# Side-chain changes in a nanobody designed against a GreA/GreB family factor

Target sequence: MSKIHYYDRIRLRPLHTTESSEEDDLCIQIVYPQEADAVAGRISSEAPVGQAALHRKEGETITFNAQGQRMRMRIISIEKHGVTA

Starting nanobody (VHH) sequence: EVQLVESGGGLVQPGGSLRLSCAASGGISRSDIVGWFRQAPGKEREFVAAIITGILYTAYADSVKGRFTISADNSKNTAYLQMNSLKPEDTAVYYCAKRDKYGRMDWGQGTLVTVSS

Co-folded model of the target and the binder:
């Protein structure tokens, strides 16, 4: 399986205290810091989630801290840069 | 369909504070991105701040960093923009926007903020 690279779009599922559903999935694109656009879902590779996700594969669990809270998420899918729906 | 209603705008002196609210009738889920934009007369709409509640990620325009704070309360279906140390150049109509996990954007009708002595 390929690793998450810049410009890939990824689907993340929270792994809190209950079984998560796809309703909670977050879809983001990892980009270089100067290209970040939060409303468009383009997240800097330097943000906690970006650092945790870069170079990871589908099915892996990532952990990162945000605003003093520990977040755990599973990489559900990776859409490689240049792939059309 | 989601309706977004902004409130909290008004006239304030330079150095003052205002708190804007954005009520989302369809709710705010952890997969949503909520943003604030503003448009001054004769200018293009510009980004102010955004929050992705599912990962507690916030972003701000350089012109407002350190003065504005975005937050959200998903239980109240409301996002907030706390604006401190307001300047005349912050005068604009402020719009709330929400982007869902499918990329669909919904916009509010705006609330006017005037910063003038």
């Amino acid at each position: 399986m390929s690793k998450i690279h810049y410009y890939d779009r990824i689907r993340l599922r929270p792994l809190h205290t209950t079984e998560s559903s796809e309703e909670d999935d977050l879809c983001i694109q990892i980009v270089y810091p100067q290209e970040a656009d939060a409303v468009a879902g383009r997240i800097s590779s330097e943000a906690p989630v970006g650092q945790a996700a870069l170079h990871r594969k589908e099915g892996e669990t990532i952990t990162f801290n945000a605003q003093g809270q520990r977040m755990r998420m599973r990489i559900i899918s990776i859409e490689k840069h240049g792939v059309t729906a | 369909e989601v309706q977004l209603v902004e409130s909290g705008g008004g006239l304030v002196q330079p150095g003052g504070s205002l708190r804007l609210s954005c009520a989302a009738s369809g709710g705010i889920s952890r997969s949503d991105i909520v943003g604030w934009f503003r448009q001054a007369p004769g200018k293009e709409r510009e980004f102010v701040a955004a929050i992705i509640t599912g990962i507690l990620y916030t972003a701000y325009a350089d012109s407002v960093k350190g003065r504005f704070t975005i937050s959200a309360d998903n239980s109240k279906n409301t996002a907030y923009l706390q604006m401190n140390s307001l300047k005349p150049e912050d005068t604009a109509v402020y719009y709330c926007a929400k982007r869902d996990k499918y990329g669909r954007m919904d916009w509010g009708q705006g609330t006017l903020v005037t910063v003038s002595s």

The target is a transcription elongation factor of the GreA/GreB family from Prosthecobacter, possibly a single domain of it. The site combines a helical stretch (A38, V39, A40), hydrophobic strand residues (L26, I43, F64, M71, M73), an acidic loop (E22 to D25) and a loop bearing Q67. Initially, the binder's CDR2 lies across the strand residues and reaches target Q67, while binder I33, F37, F47 and M105 gather around target V39.

All structures and effects on binding are computed, and none has been tested experimentally. Residues are numbered sequentially along each chain, without an antibody numbering scheme. Changes are always made in the binder, and each variant is compared with the baseline, the best design up to that point.

## A50P/I55V/R99H

The A50P/I55V/R99H variant's affinity for the target is estimated to be far lower than that of the baseline. No reliable complex emerges. In the baseline, I55 of CDR2 nestles among target L26, V49, F64 and M73, R99 of CDR3 rests against target A40, and A50 only grazes the helical stretch. Valine may underfill the hydrophobic patch, proline may distort CDR2, and histidine lacks arginine's reach, but these effects cannot be separated.

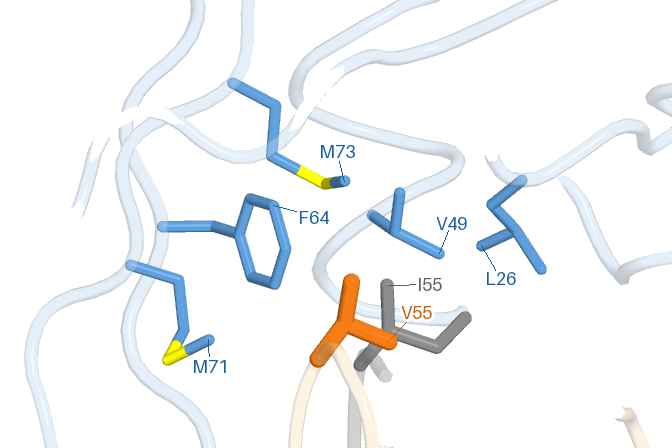
I55V beside target L26, V49, F64 and M73, with the old side chain gray, the new one orange and target residues blue. Each close-up shows one of several predicted models, with close polar atoms joined by dashes; a bond that most other predictions lack is treated as absent in the text.

## R30I

Predicted binding after R30I is about the same. In CDR1, R30 only brushes target L26, whereas isoleucine lies against target D24. A hydrocarbon side chain offers little to an acidic residue, which may explain why the new contact brings no benefit. The baseline keeps R30.

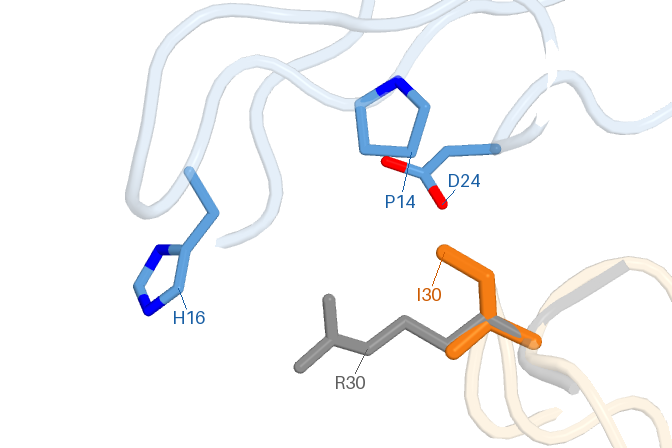
R30I with target P14, H16 and D24.

## Y57P/K101R

It would seem from the model that Y57P/K101R leaves affinity far lower, with no dependable binding orientation. In the baseline, Y57 of CDR2 covers target A38, I43 and A47, and K101 of CDR3 donates a hydrogen bond to the backbone of target E22. Proline removes the aromatic ring and constrains the loop, while arginine retains the charge but alters the donor geometry. Either could be responsible.

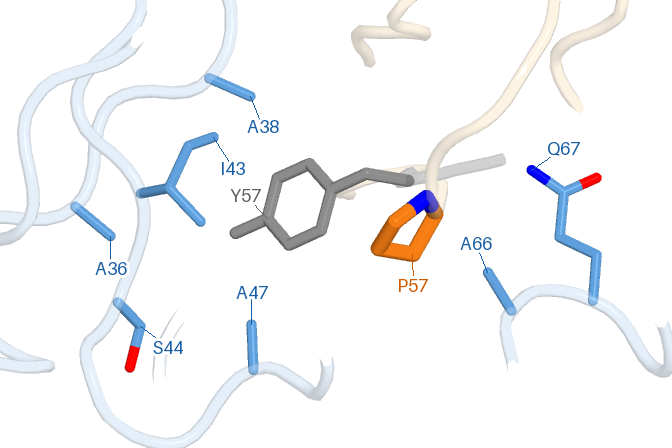
Y57P with target A38, I43 and A47.

## I52F/L56R

Assuming the binder acquires I52F/L56R, the complex is expected to be much less stable. The variant cannot be placed on the target with confidence. Both positions are in CDR2, where I52 ordinarily meets target L26 and I43, and L56 lies along target A66, Q67 and Q69, its backbone hydrogen-bonded to Q67. Phenylalanine might crowd the first site, or arginine might bring a poorly compensated charge to the second.

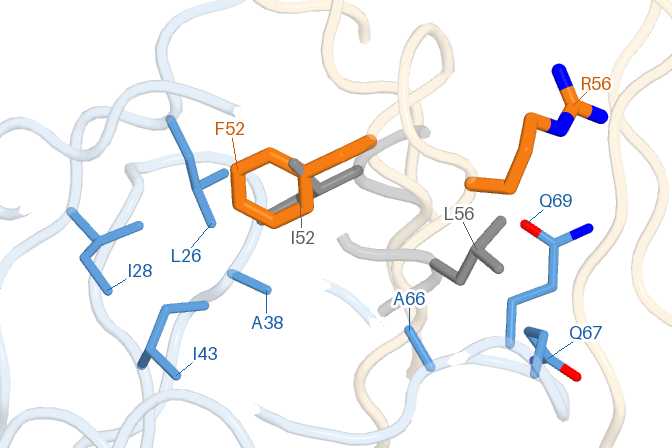
I52F and L56R with target L26, I43, A66, Q67 and Q69.

## S31G/L56Y

Once S31G/L56Y is made, the modeled interaction is strengthened. Tyrosine keeps leucine's contacts, including the backbone hydrogen bond, and extends to target M71. In CDR1, glycine, like serine, makes only glancing contact with the acidic loop, but neighboring binder R30 now settles against target D24. Binder K101 also approaches target R11, a like charge. Added surface at position 56 or greater freedom in CDR1 could underlie the gain. Both changes enter the baseline.

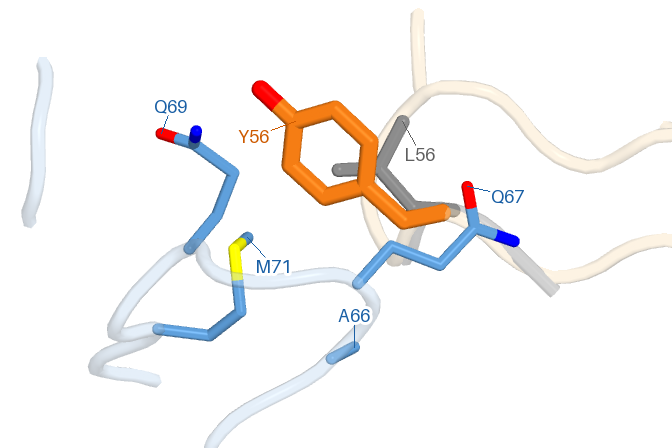
L56Y with target A66, Q67, Q69 and M71.

## G31Y

The G31Y variant's affinity is estimated to be far below that of the baseline. Tyrosine presses against target P14, D24 and L26, where glycine made little contact. However, binder R30 loses its contact with target D24, and binder K101 moves away from target R11. The ring probably hinders the seating of CDR1 despite adding contacts of its own, so G31 stays.

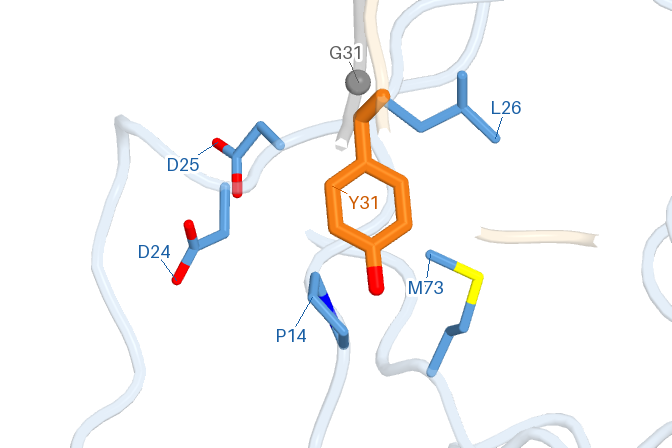
G31Y with target P14, D24, D25 and L26.

## G54A

Computed binding after G54A is stronger. Glycine in this CDR2 position skims target M71, and alanine adds only faint contact with target P14 and H16. The clearer differences lie elsewhere: binder R30 gains a hydrogen bond to target H16, and binder K101 comes to rest against target D25. The methyl group may restrict CDR2 or subtly adjust how the binder sits. A54 is carried forward.

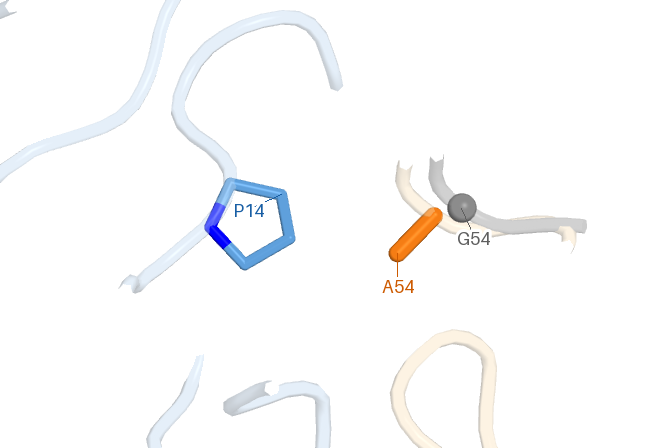
G54A beside target P14.

## T58L

T58L would seem to leave predicted affinity about where it was. Threonine and leucine alike make only marginal contact with target Q67, suggesting that this edge of CDR2 gains little from added hydrophobicity. The backbone hydrogen bond between binder Y56 and target Q67 disappears without an evident net cost. T58 is retained.

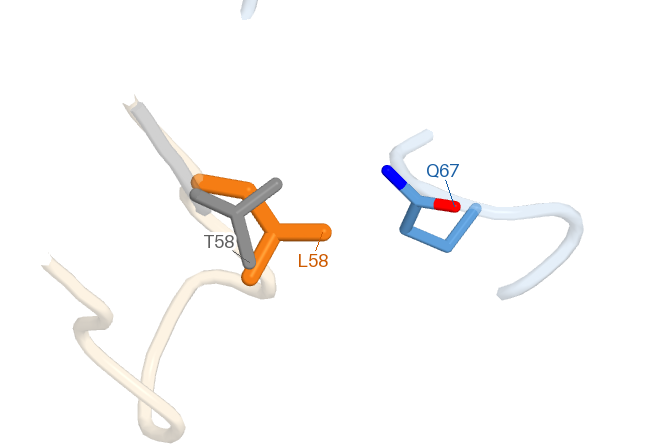
T58L beside target Q67.

## S29V/I33P/Y56L

With S29V/I33P/Y56L in the binder, the complex is expected to be less stable. In CDR1, valine gives up serine's light contact with target E23 and D24, while proline sits against target V39, which I33 only grazes in this baseline. Leucine at 56 reaches the same target residues as tyrosine. Binder I52 gains contact with target A38, but the hydrogen bond from binder R30 to target H16 is lost. A disturbed CDR1 is a plausible cause, although no change is isolated. The baseline is unchanged.

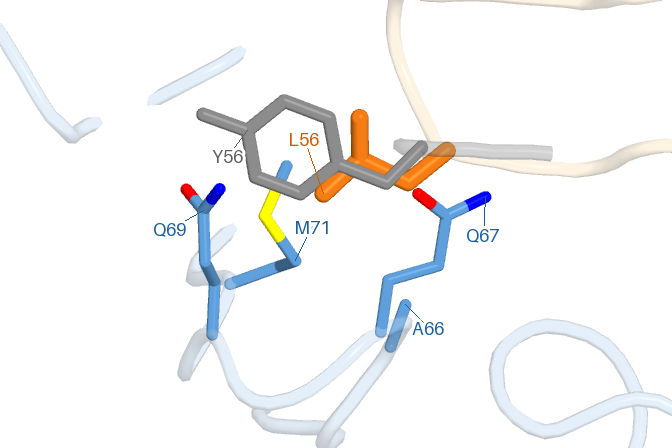
Y56L with target A66, Q67, Q69 and M71.

## T58Q/R99F

Once T58Q/R99F is made, the predicted interaction is severely undermined. Glutamine remains as peripheral to target Q67 as threonine was. Phenylalanine exchanges arginine's contact with target A40 for one with V39 and removes a positive charge from beside target R9. Relieving that repulsion might be expected to help, so the contacts explain the loss poorly. Position 99 is the likelier source, but this remains an inference.

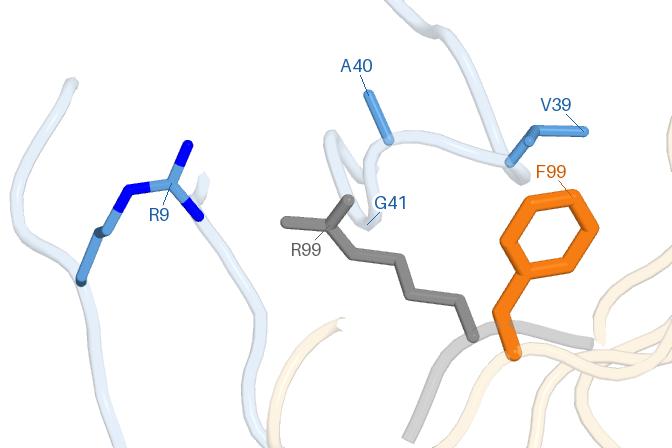
R99F with target R9, V39, A40 and G41.

## I33E/G35Y/R99N

The I33E/G35Y/R99N variant's affinity is estimated to be much lower than the baseline's, and no credible pose is found. In the baseline, I33 and G35 of CDR1 lie at the edge of contact with target V39, and R99 meets target A40. Glutamate puts charge beside a nonpolar surface, tyrosine adds bulk where there was no side chain, and asparagine may fall short of A40. Any of these could contribute.

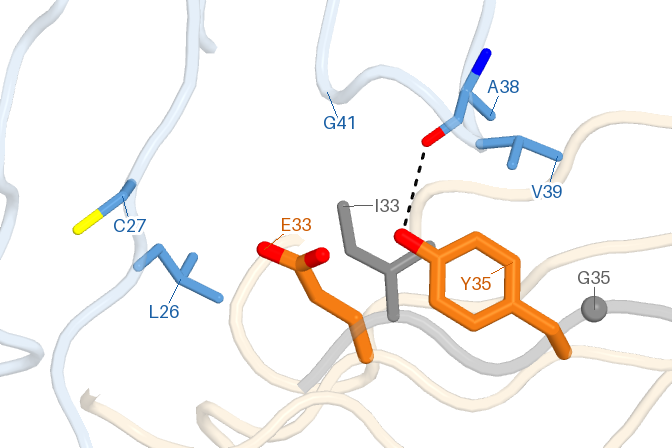
I33E and G35Y with target L26, A38, V39 and G41.

## A54Y/Y57F

Modeled binding after A54Y/Y57F is far weaker, and the position of the binder becomes uncertain. Baseline A54 lies just within reach of target P14, H16 and M71, while Y57 covers target A38, I43 and A47. Phenylalanine removes only a hydroxyl, so crowding by the new ring at 54 is the more natural explanation, though the pair does not establish it.

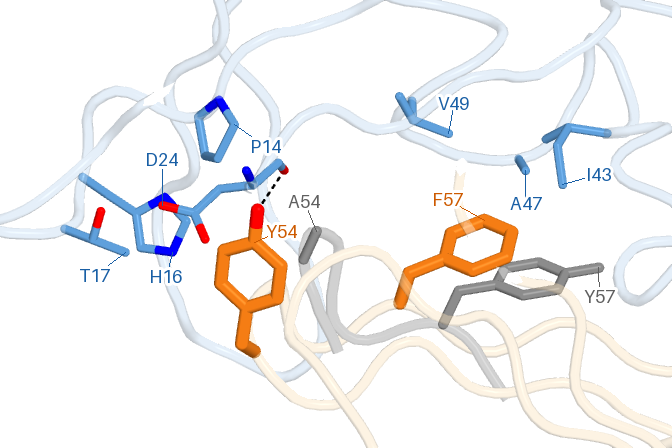
A54Y and Y57F with target P14, H16, I43 and A47.

## R99K

It would seem that R99K leaves computed affinity lower. Arginine rests against target A40 despite the nearby positive charge of target R9, whereas lysine only skirts target V39 and A40. Because charge is conserved, the result suggests that arginine's length and flat guanidinium group are what suit this position. R99 stays.

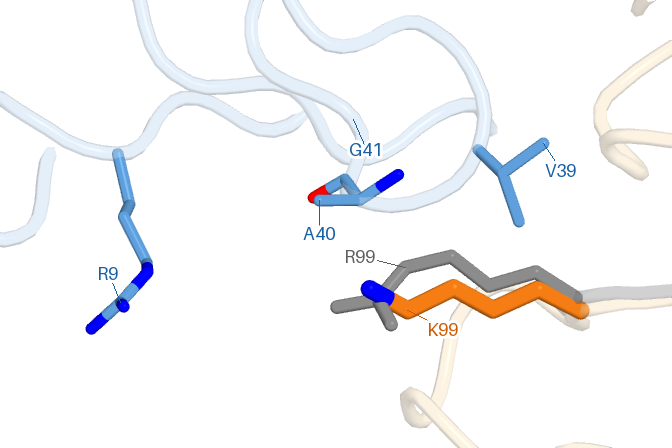
R99K with target R9, V39, A40 and G41.

## S29R/Y56L/Y57H

Assuming the binder acquires S29R/Y56L/Y57H, the complex is predicted to be more stable. Arginine turns serine's slight contact into packing against target E23, placing positive charge by the acidic loop. Leucine preserves tyrosine's contacts at 56. Histidine keeps target I43 but relinquishes A38 and A47, and binder A54 now meets target L26. Charge complementarity and a reseated CDR2 are both possible explanations. All three changes join the baseline, returning position 56 to its original leucine.

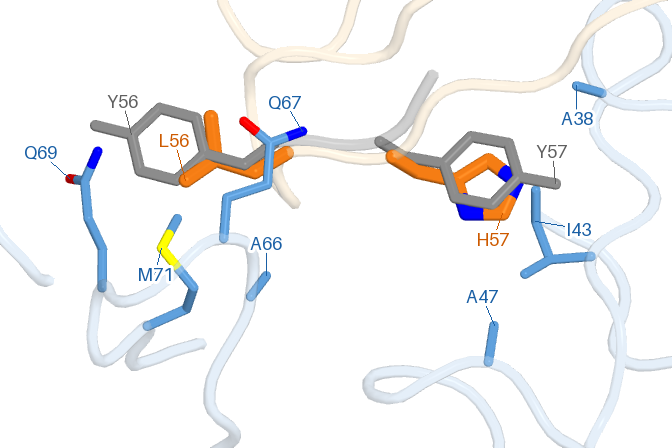
Y56L and Y57H with target A38, I43, A47, A66, Q67, Q69 and M71.

## R29H/I55K/R99H

Once R29H/I55K/R99H is made, the modeled interaction is greatly weakened, and no well-defined complex forms. The histidines replace arginines that contact target E23 and A40. Lysine replaces the isoleucine lodged among target L26, V49, F64 and M73, where burying a charge should be costly. Since R99H also accompanied I55V, neither variant isolates position 55.

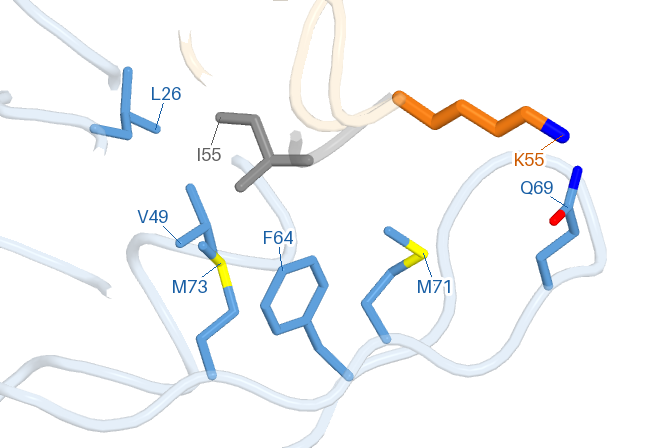
I55K, superimposed on the baseline pose, with target L26, V49, F64 and M73.

## L56S

The L56S variant's affinity is estimated to be close to that of the baseline. Serine loses leucine's packing against target Q67 and Q69, but keeps contact with A66 and M71 and the backbone hydrogen bond to Q67. It adds a hydrogen bond to the backbone of target A66. Nearby, binder T58 gains a hydrogen bond to target Q67, while binder H57 leaves target I43. Polar contacts appear to offset the lost packing, and L56 is retained.

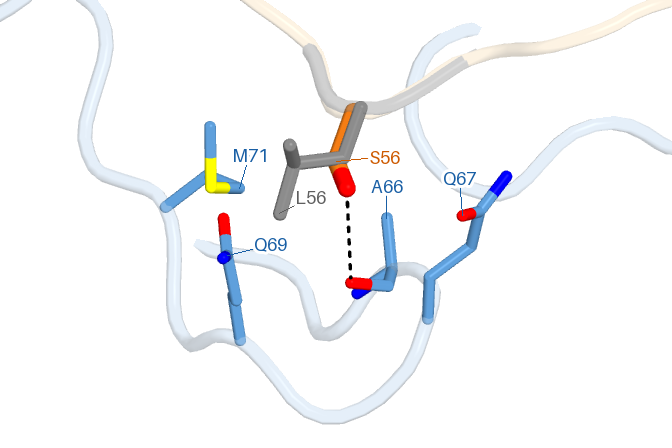
L56S with target A66, Q67, Q69 and M71.

## The resulting design and what the target favors

The best design is the S29R/Y56L/Y57H variant, which differs from the start by S29R/S31G/G54A/Y57H. It is predicted to bind far better than the starting nanobody, through a confidently modeled interface.

Final sequence: EVQLVESGGGLVQPGGSLRLSCAASGGIRRGDIVGWFRQAPGKEREFVAAIITAILHTAYADSVKGRFTISADNSKNTAYLQMNSLKPEDTAVYYCAKRDKYGRMDWGQGTLVTVSS

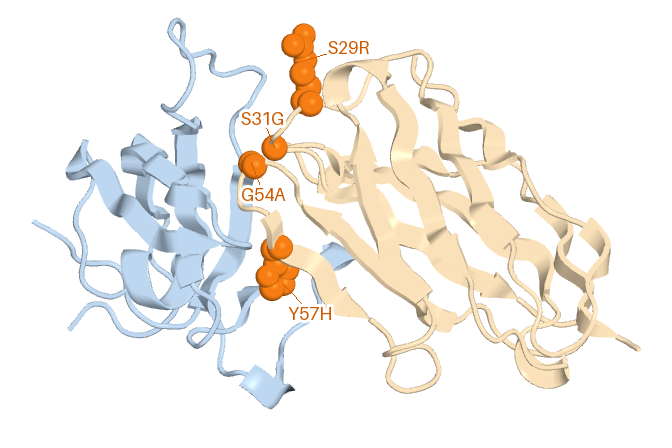
The final complex, with the target pale blue, the binder pale orange and side chains that differ from the start as orange spheres.

The predictions favor a nonpolar core. Binder I55 occupies the patch formed by target L26, V49, F64 and M73, with binder I52 and A54 also against L26, while binder I33, F37, F47 and M105 surround target V39. This preference rests mainly on the modeled contacts, since I33, I52 and I55 change only in combinations, all unfavorable.

Along the acidic loop, the favored design presents long, basic side chains. Binder R29 meets target E23, R30 meets H16 and D24, and K101 meets D25 and the E22 backbone, although isoleucine is tolerated at 30 in the starting design. Small residues suit positions 31 and 54: G31 forms a backbone hydrogen bond with target D24, and alanine improves on glycine at 54. Arginine is preferred at 99, against target A40, even with target R9 nearby.

The edge facing target Q67 is more permissive, accepting leucine, tyrosine or serine at binder position 56 and threonine or leucine at 58. Histidine at 57, against target I43, is compatible with improved predicted binding. The clearest things to avoid are a bulky ring at 31 and the replacement of R99, even by lysine. Evidence from combined changes also argues, less firmly, against bulk at 35, 52 or 54, charge at 33, 55 or 56, and proline at 33, 50 or 57.